# A minibinder against a Putridiphycobacter roseus protein

The surface this binder covers is a patch of strands and loops on the gliding motility-associated C-terminal domain-containing protein of Putridiphycobacter roseus, mixing hydrophobic, polar and acidic side chains. The binder has 94 residues in three helices, with the first two forming most of the interface.

Target sequence: MLMTFNLTYHLKLYKRVSACIVLVLLFFSCQKEEIVPNAEIYKDIDIYIPNTITTNTYGNSVFTVEIAITNDSINDFHFIIFNKMKYKVFESFNAYETTWNGQYNNEFVPSDVYTWELNFRLGNGKKKFLAGHVFVLS

Starting binder: SDDDEELEEAKNKINYGIYNLQEFLFNLHKEDGVKKSALHGLIKLLNKFRRKVRKSKDAEELIKEFLEVLEEFEKELEEVLEEHEKEMKKKKKQ

Predicted structure:
Amino acid sequence: MLMTFNLTYHLKLYKRVSACIVLVLLFFSCQKEEIVPNAEIYKDIDIYIPNTITTNTYGNSVFTVEIAITNDSINDFHFIIFNKMKYKVFESFNAYETTWNGQYNNEFVPSDVYTWELNFRLGNGKKKFLAGHVFVLS
Amino acid sequence: SDDDEELEEAKNKINYGIYNLQEFLFNLHKEDGVKKSALHGLIKLLNKFRRKVRKSKDAEELIKEFLEVLEEFEKELEEVLEEHEKEMKKKKKQ
């Protein structure tokens, strides 16, 4: 509330570019529970997952899990996106079919915070679970 | 090594900062009524830089690039907010 909803607050942030932004970064760096998934990857797998999409626009309009693999495999892949009511709005069992355009039943979903879950198994049998959020501007 | 650890720490802090900026933009849209079309450039800037963060191999260069992105973000955000305020004044007069 104090940091996000007031135009006067936005202008104060502007006037203190380096100091305010650095302080905001330091303040929020202690909140690890809602961590956006890192690009940090097991050595042979690199995963990128976007934090924000804008539906029905040019660019940034799709959510895609980008996976690059060099010396390993991805098995038992399962990716799900949920709305705030925990209903699935997108699901994929194929690591090559992970693009979501922000639609459910051929309609753009409401602007909201959506959650996603990613499960897969590496070639050595180890299971991986990642979860996070995506901001959808519809 | 110490260089690798420093790099990963910089990436984590920068990613948290970007997440907070993305949440801020979302709240401008959701709660203050800023059009998604007006925010598109800012969102694209942050998403593009997150890809650079992932691929970065030099913490000092990454931090320098992040500061440059923040300056560009602030400049564009000021324009977006000014335009939004003009639009709100227009609607009150109508």

All structures and effects described here come from computed predictions of the interface, not from measurement. Each mutant is compared with the reference, the best design so far. Mutations always refer to the binder.

## Helices 1 and 2 across the patch

How does K30S, late in helix 1, compare with the starting design?

Result: It ranks lower. Lys30 hydrogen-bonds to the backbone of target Ser111, whereas serine makes no lasting contact, probably for lack of reach. The binder also shifts, and its Ile43 leaves target Leu137.

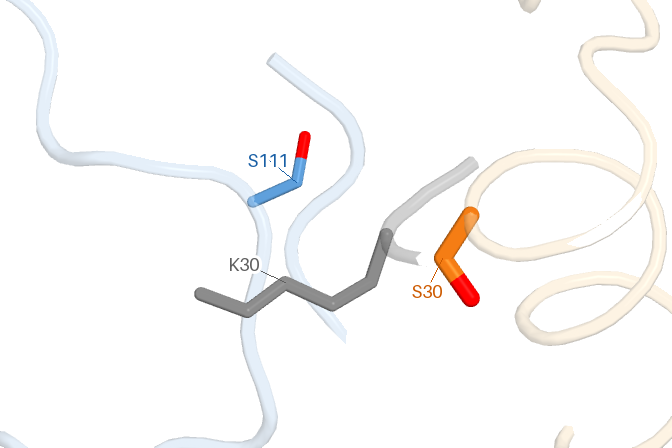
K30S near target Ser111, with the old side chain gray, the new one orange and target residues blue. The close-ups each come from a single predicted structure, whose polar contacts are dashed; the text counts only contacts that most of the models share.

What does Y16S do midway along helix 1?

Result: The rank is about the same. Tyr16 rests against target Ser29, while serine only grazes target Lys32. The aromatic ring appears dispensable.

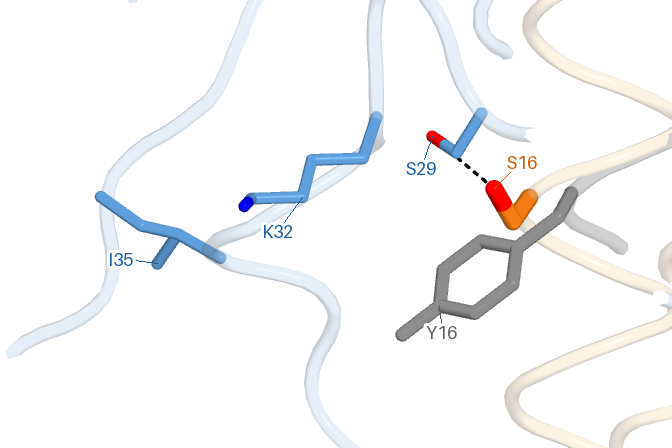
Y16S with target Ser29, Lys32 and Ile35.

What follows from the charge reversal R50E in helix 2?

Result: The mutant ranks lower. Arg50 lies against target Tyr48 and Asn51 and hydrogen-bonds to the Ile49 backbone. Glutamate keeps only Asn51, now with a hydrogen bond, and the binder moves. Losing Tyr48 may matter, as may bringing negative charge toward an acidic region.

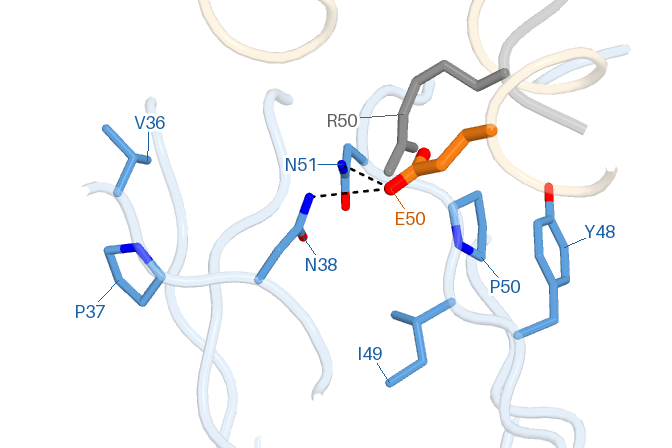
R50E with target Tyr48, Ile49 and Asn51.

How does N15R/D32S/R51Y, spanning both helices, fare?

Result: It falls lower in rank. Binder positions 15 and 32 make little or no contact before or after. Tyr51 preserves Arg51's packing against target Tyr48 but cannot form its salt bridge with target Glu66. That loss is a plausible cause, though no mutant tests it alone.

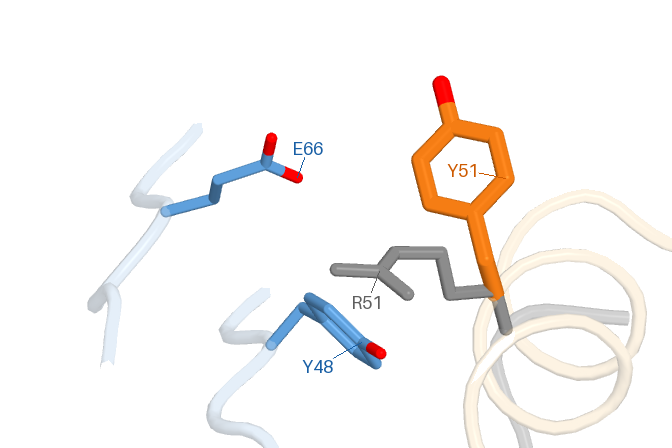
R51Y with target Tyr48 and Glu66.

What happens with H29Q, near the end of helix 1?

Result: This mutant ranks far lower. His29 hydrogen-bonds to target Ser111 and lies against Leu137. With glutamine, the binder cannot be placed reliably, so its contacts are unknown. Histidine's combination of a compact ring and polar atoms may be hard to replace.

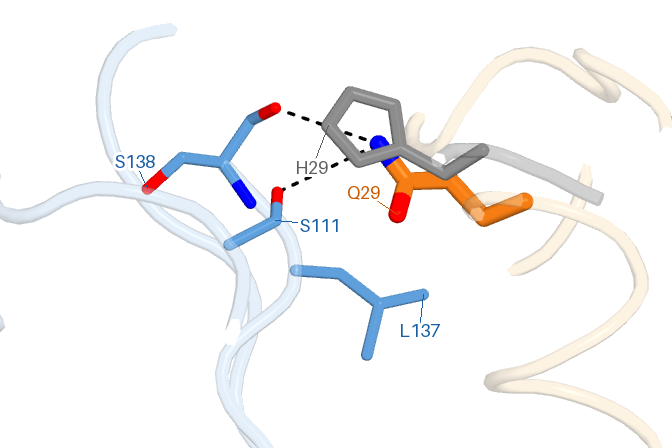
H29Q with target Ser111, Leu137 and Ser138.

## Helix 3 and the periphery

Where does E31S/E74Y/L81N, with one mutation in helix 1 and two in helix 3, rank?

Result: Lower than the reference. Of the original residues, only Glu74 even brushes the target, at Tyr14, and none of the replacements holds a contact. The binder shifts, but these contacts do not explain the decline.

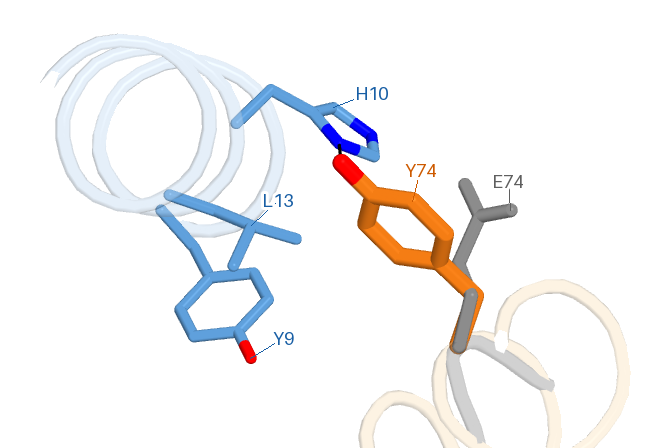
E74Y with target Tyr9, His10 and Leu13, the old binder superimposed on the new pose.

And L81S alone, in helix 3?

Result: The rank hardly moves. Leu81 has no stable target contact, and serine just skims target Leu11. Leucine seems unnecessary here, although that does not settle asparagine's role in the previous mutant.

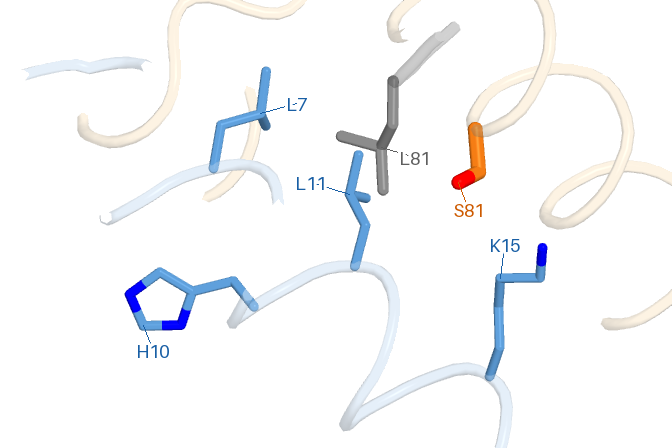
L81S with target Leu7, His10, Leu11 and Lys15.

## The start of helix 2

What is the effect of shortening a side chain with K36A?

Result: The mutant ranks higher and becomes the reference. Lys36 hydrogen-bonds to target Thr55 and touches Thr57, Leu137 and Ser138. Alanine retains only the last two. The binder resettles, its His40 gaining a hydrogen bond to target Ser61 while losing one to the Tyr58 backbone. A small, helix-favoring residue may let this end sit more comfortably.

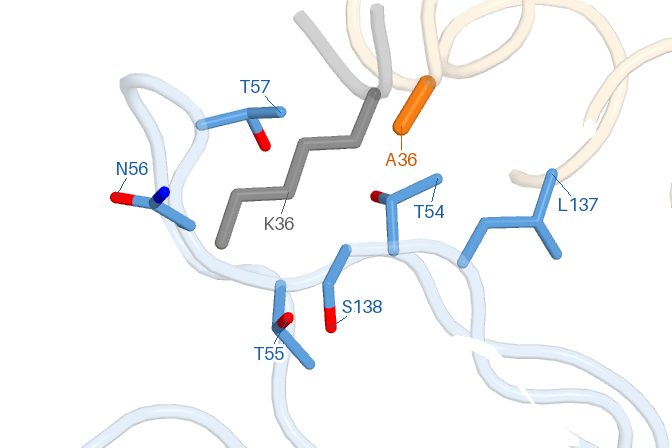
K36A with target Thr55, Thr57, Leu137 and Ser138.

With Ala36 carried forward, how does H40L perform one turn along?

Result: It ranks lower. His40 hydrogen-bonds to target Thr54 and Ser61, which leucine's side chain cannot do, and Leu40 instead leans on target Asn60. Binder Leu39 also loses target Leu137 as the pose changes. These hydroxyl groups appear to favor a polar partner.

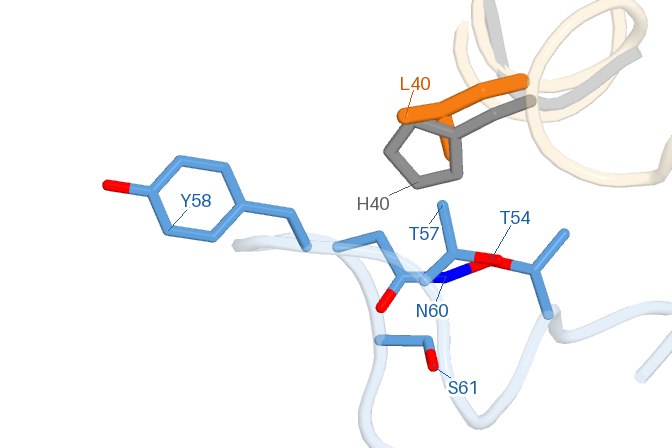
H40L with target Thr54, Asn60 and Ser61.

## Helix 1 and the neighboring helices

What comes of adding positive charge to helix 1 with N27K?

Result: The ranking is essentially unchanged. Neither side chain keeps hold of the target. The shifted binder loses the bond from His40 to target Ser61, so that bond alone seems not to be decisive.

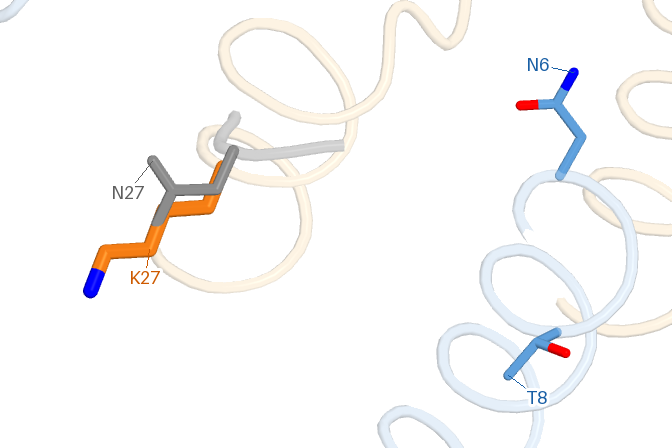
N27K with target Asn6 and Thr8.

How does I18V/F24Y/E78G, in helices 1 and 3, compare?

Result: It ranks about level with the reference. Position 18 makes no steady contact either way. Phe24's packing on target Tyr14 and Glu78's salt bridge with target Arg16 both disappear, suggesting that these outlying contacts contribute little.

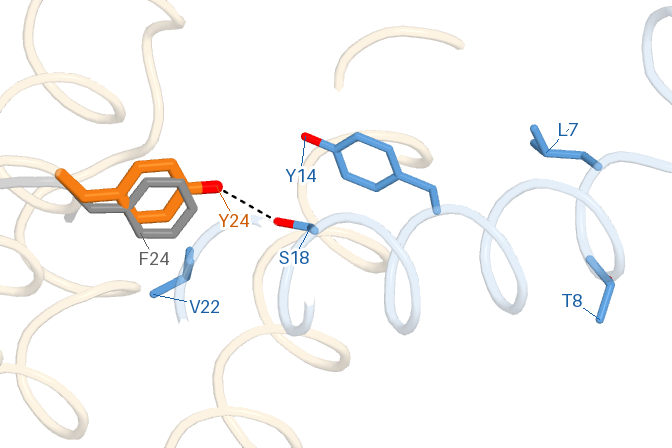
F24Y with target Leu7, Thr8, Tyr14, Ser18 and Val22.

What does the hydrophobic substitution E23L do in helix 1?

Result: There is no appreciable change in rank. Glutamate and leucine both lie against target Phe135. The side chain's carbon atoms may matter more here than its charge.

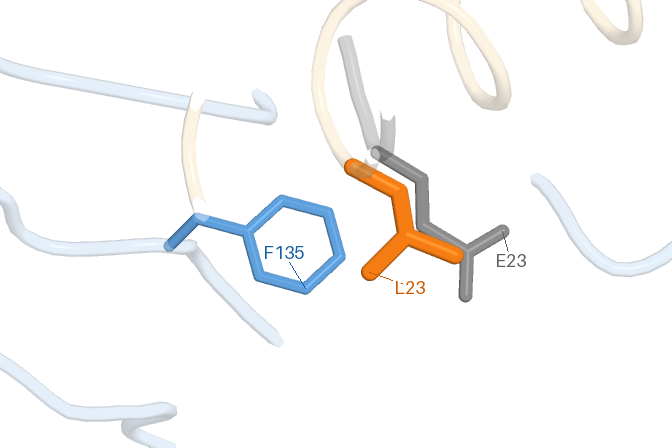
E23L with target Phe135.

Where does A36E/L39I/E78D, in helices 2 and 3, land?

Result: It ranks lower. Glu36 adds contacts, including hydrogen bonds to target Thr57 and the Thr55 backbone. Ile39 keeps Leu39's contact with target Leu137, Asp78 lacks the salt bridge to target Arg16, and binder Ile43 slips off Leu137. The causes cannot be separated, but the outcome fits a preference for a small residue at 36.

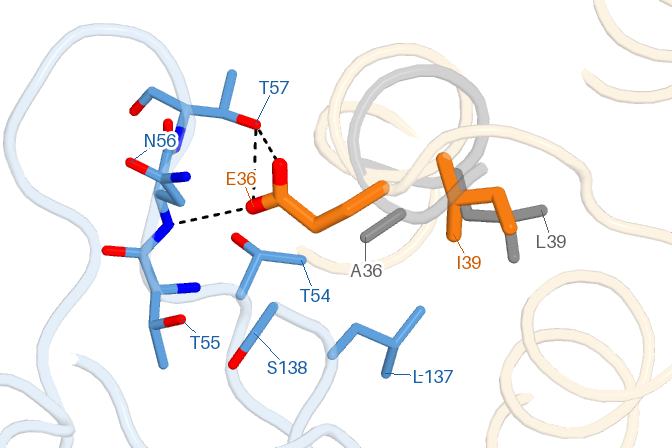
A36E and L39I with target Thr55, Thr57, Leu137 and Ser138.

How does Y16E/Q22S/R50H, across helices 1 and 2, fare?

Result: It ranks higher, and all three mutations enter the reference. Glu16 gives up target Ser29 and only brushes Cys30. Gln22 touches target Asn51 and Thr52, hydrogen-bonding to the former, while Ser22 meets Phe135 instead. His50 trades arginine's hydrogen bonds to target Ile49 and Asn51 for packing on Tyr48, a contact Glu50 lacks. Binder Tyr19 now reaches Asn51. Shorter side chains may allow a better fit, but no single mutation can take the credit.

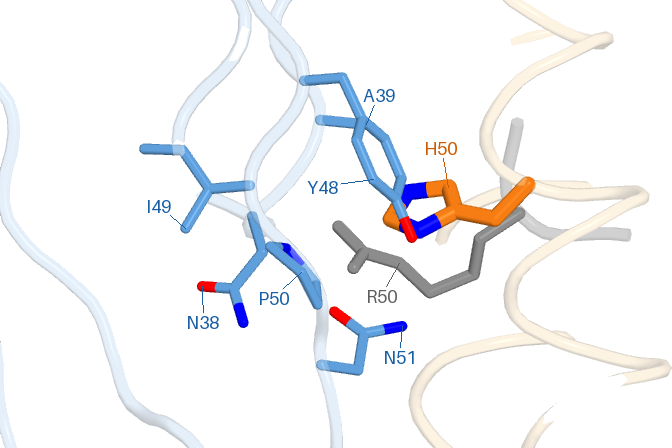
R50H with target Tyr48, Ile49 and Asn51.

Against this reference, what does E8Y do early in helix 1?

Result: The two rank about equally. The pose moves, but neither residue engages the target steadily, so the new ring has no evident partner.

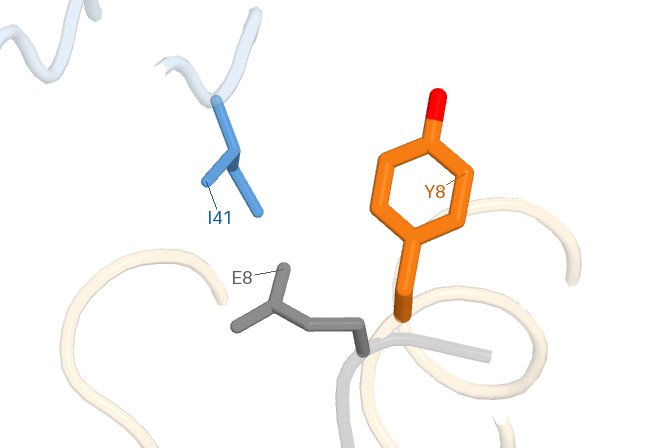
E8Y with target Ile41.

What happens with S22V/L25V/H29Y, along one face of helix 1?

Result: The mutant ranks far lower. Val22 adds target Asn51 and Thr52 to its Phe135 contact, and position 25 still only grazes target Leu137. Tyr29 touches target Ser111 and Leu137 but lacks histidine's hydrogen bond. Binder Lys30 also loses Ser111, and Leu39 loses Leu137. Given H29Q, replacing His29 is the likeliest cause, though the valines may contribute.

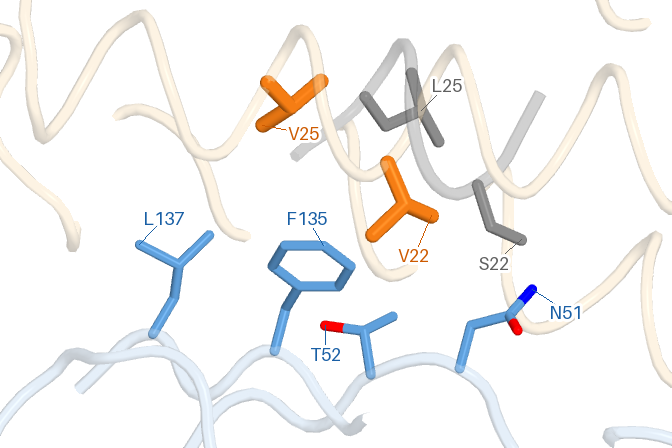
S22V and L25V with target Asn51, Thr52, Phe135 and Leu137.

## What the target wants

The best design carries Y16E/Q22S/K36A/R50H. It ranks far higher than the starting binder, and its interface is predicted with confidence.

Final binder: SDDDEELEEAKNKINEGIYNLSEFLFNLHKEDGVKASALHGLIKLLNKFHRKVRKSKDAEELIKEFLEVLEEFEKELEEVLEEHEKEMKKKKKQ

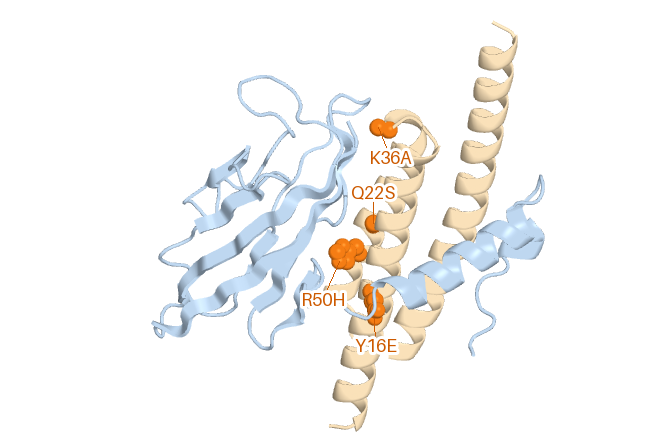
The final complex, with the target pale blue, the binder pale orange and side chains that differ from the start as orange spheres.

The predictions favor nonpolar packing over target Phe135 and Leu137, supplied chiefly by binder Tyr19, Phe26, Leu39 and Ile43, although none of these is tested alone. Around that center they favor specific polar partners: His29 and the long Lys30 for target Ser111, and His40 for target Thr54 and Ser61. At the acidic end, binder Arg51 and Arg54 pair with target Glu66, and Arg54 also with Asp46.

Alanine is preferred at binder position 36. Ser22 and His50, the latter against target Tyr48, are supported only as a set with Glu16. Positions 8, 16, 23 and 27 tolerate the substitutions tried. The predictions argue against replacing His29, shortening Lys30, making position 40 hydrophobic or putting glutamate at 50, and less firmly against removing the charge at 51 or returning a long side chain to 36.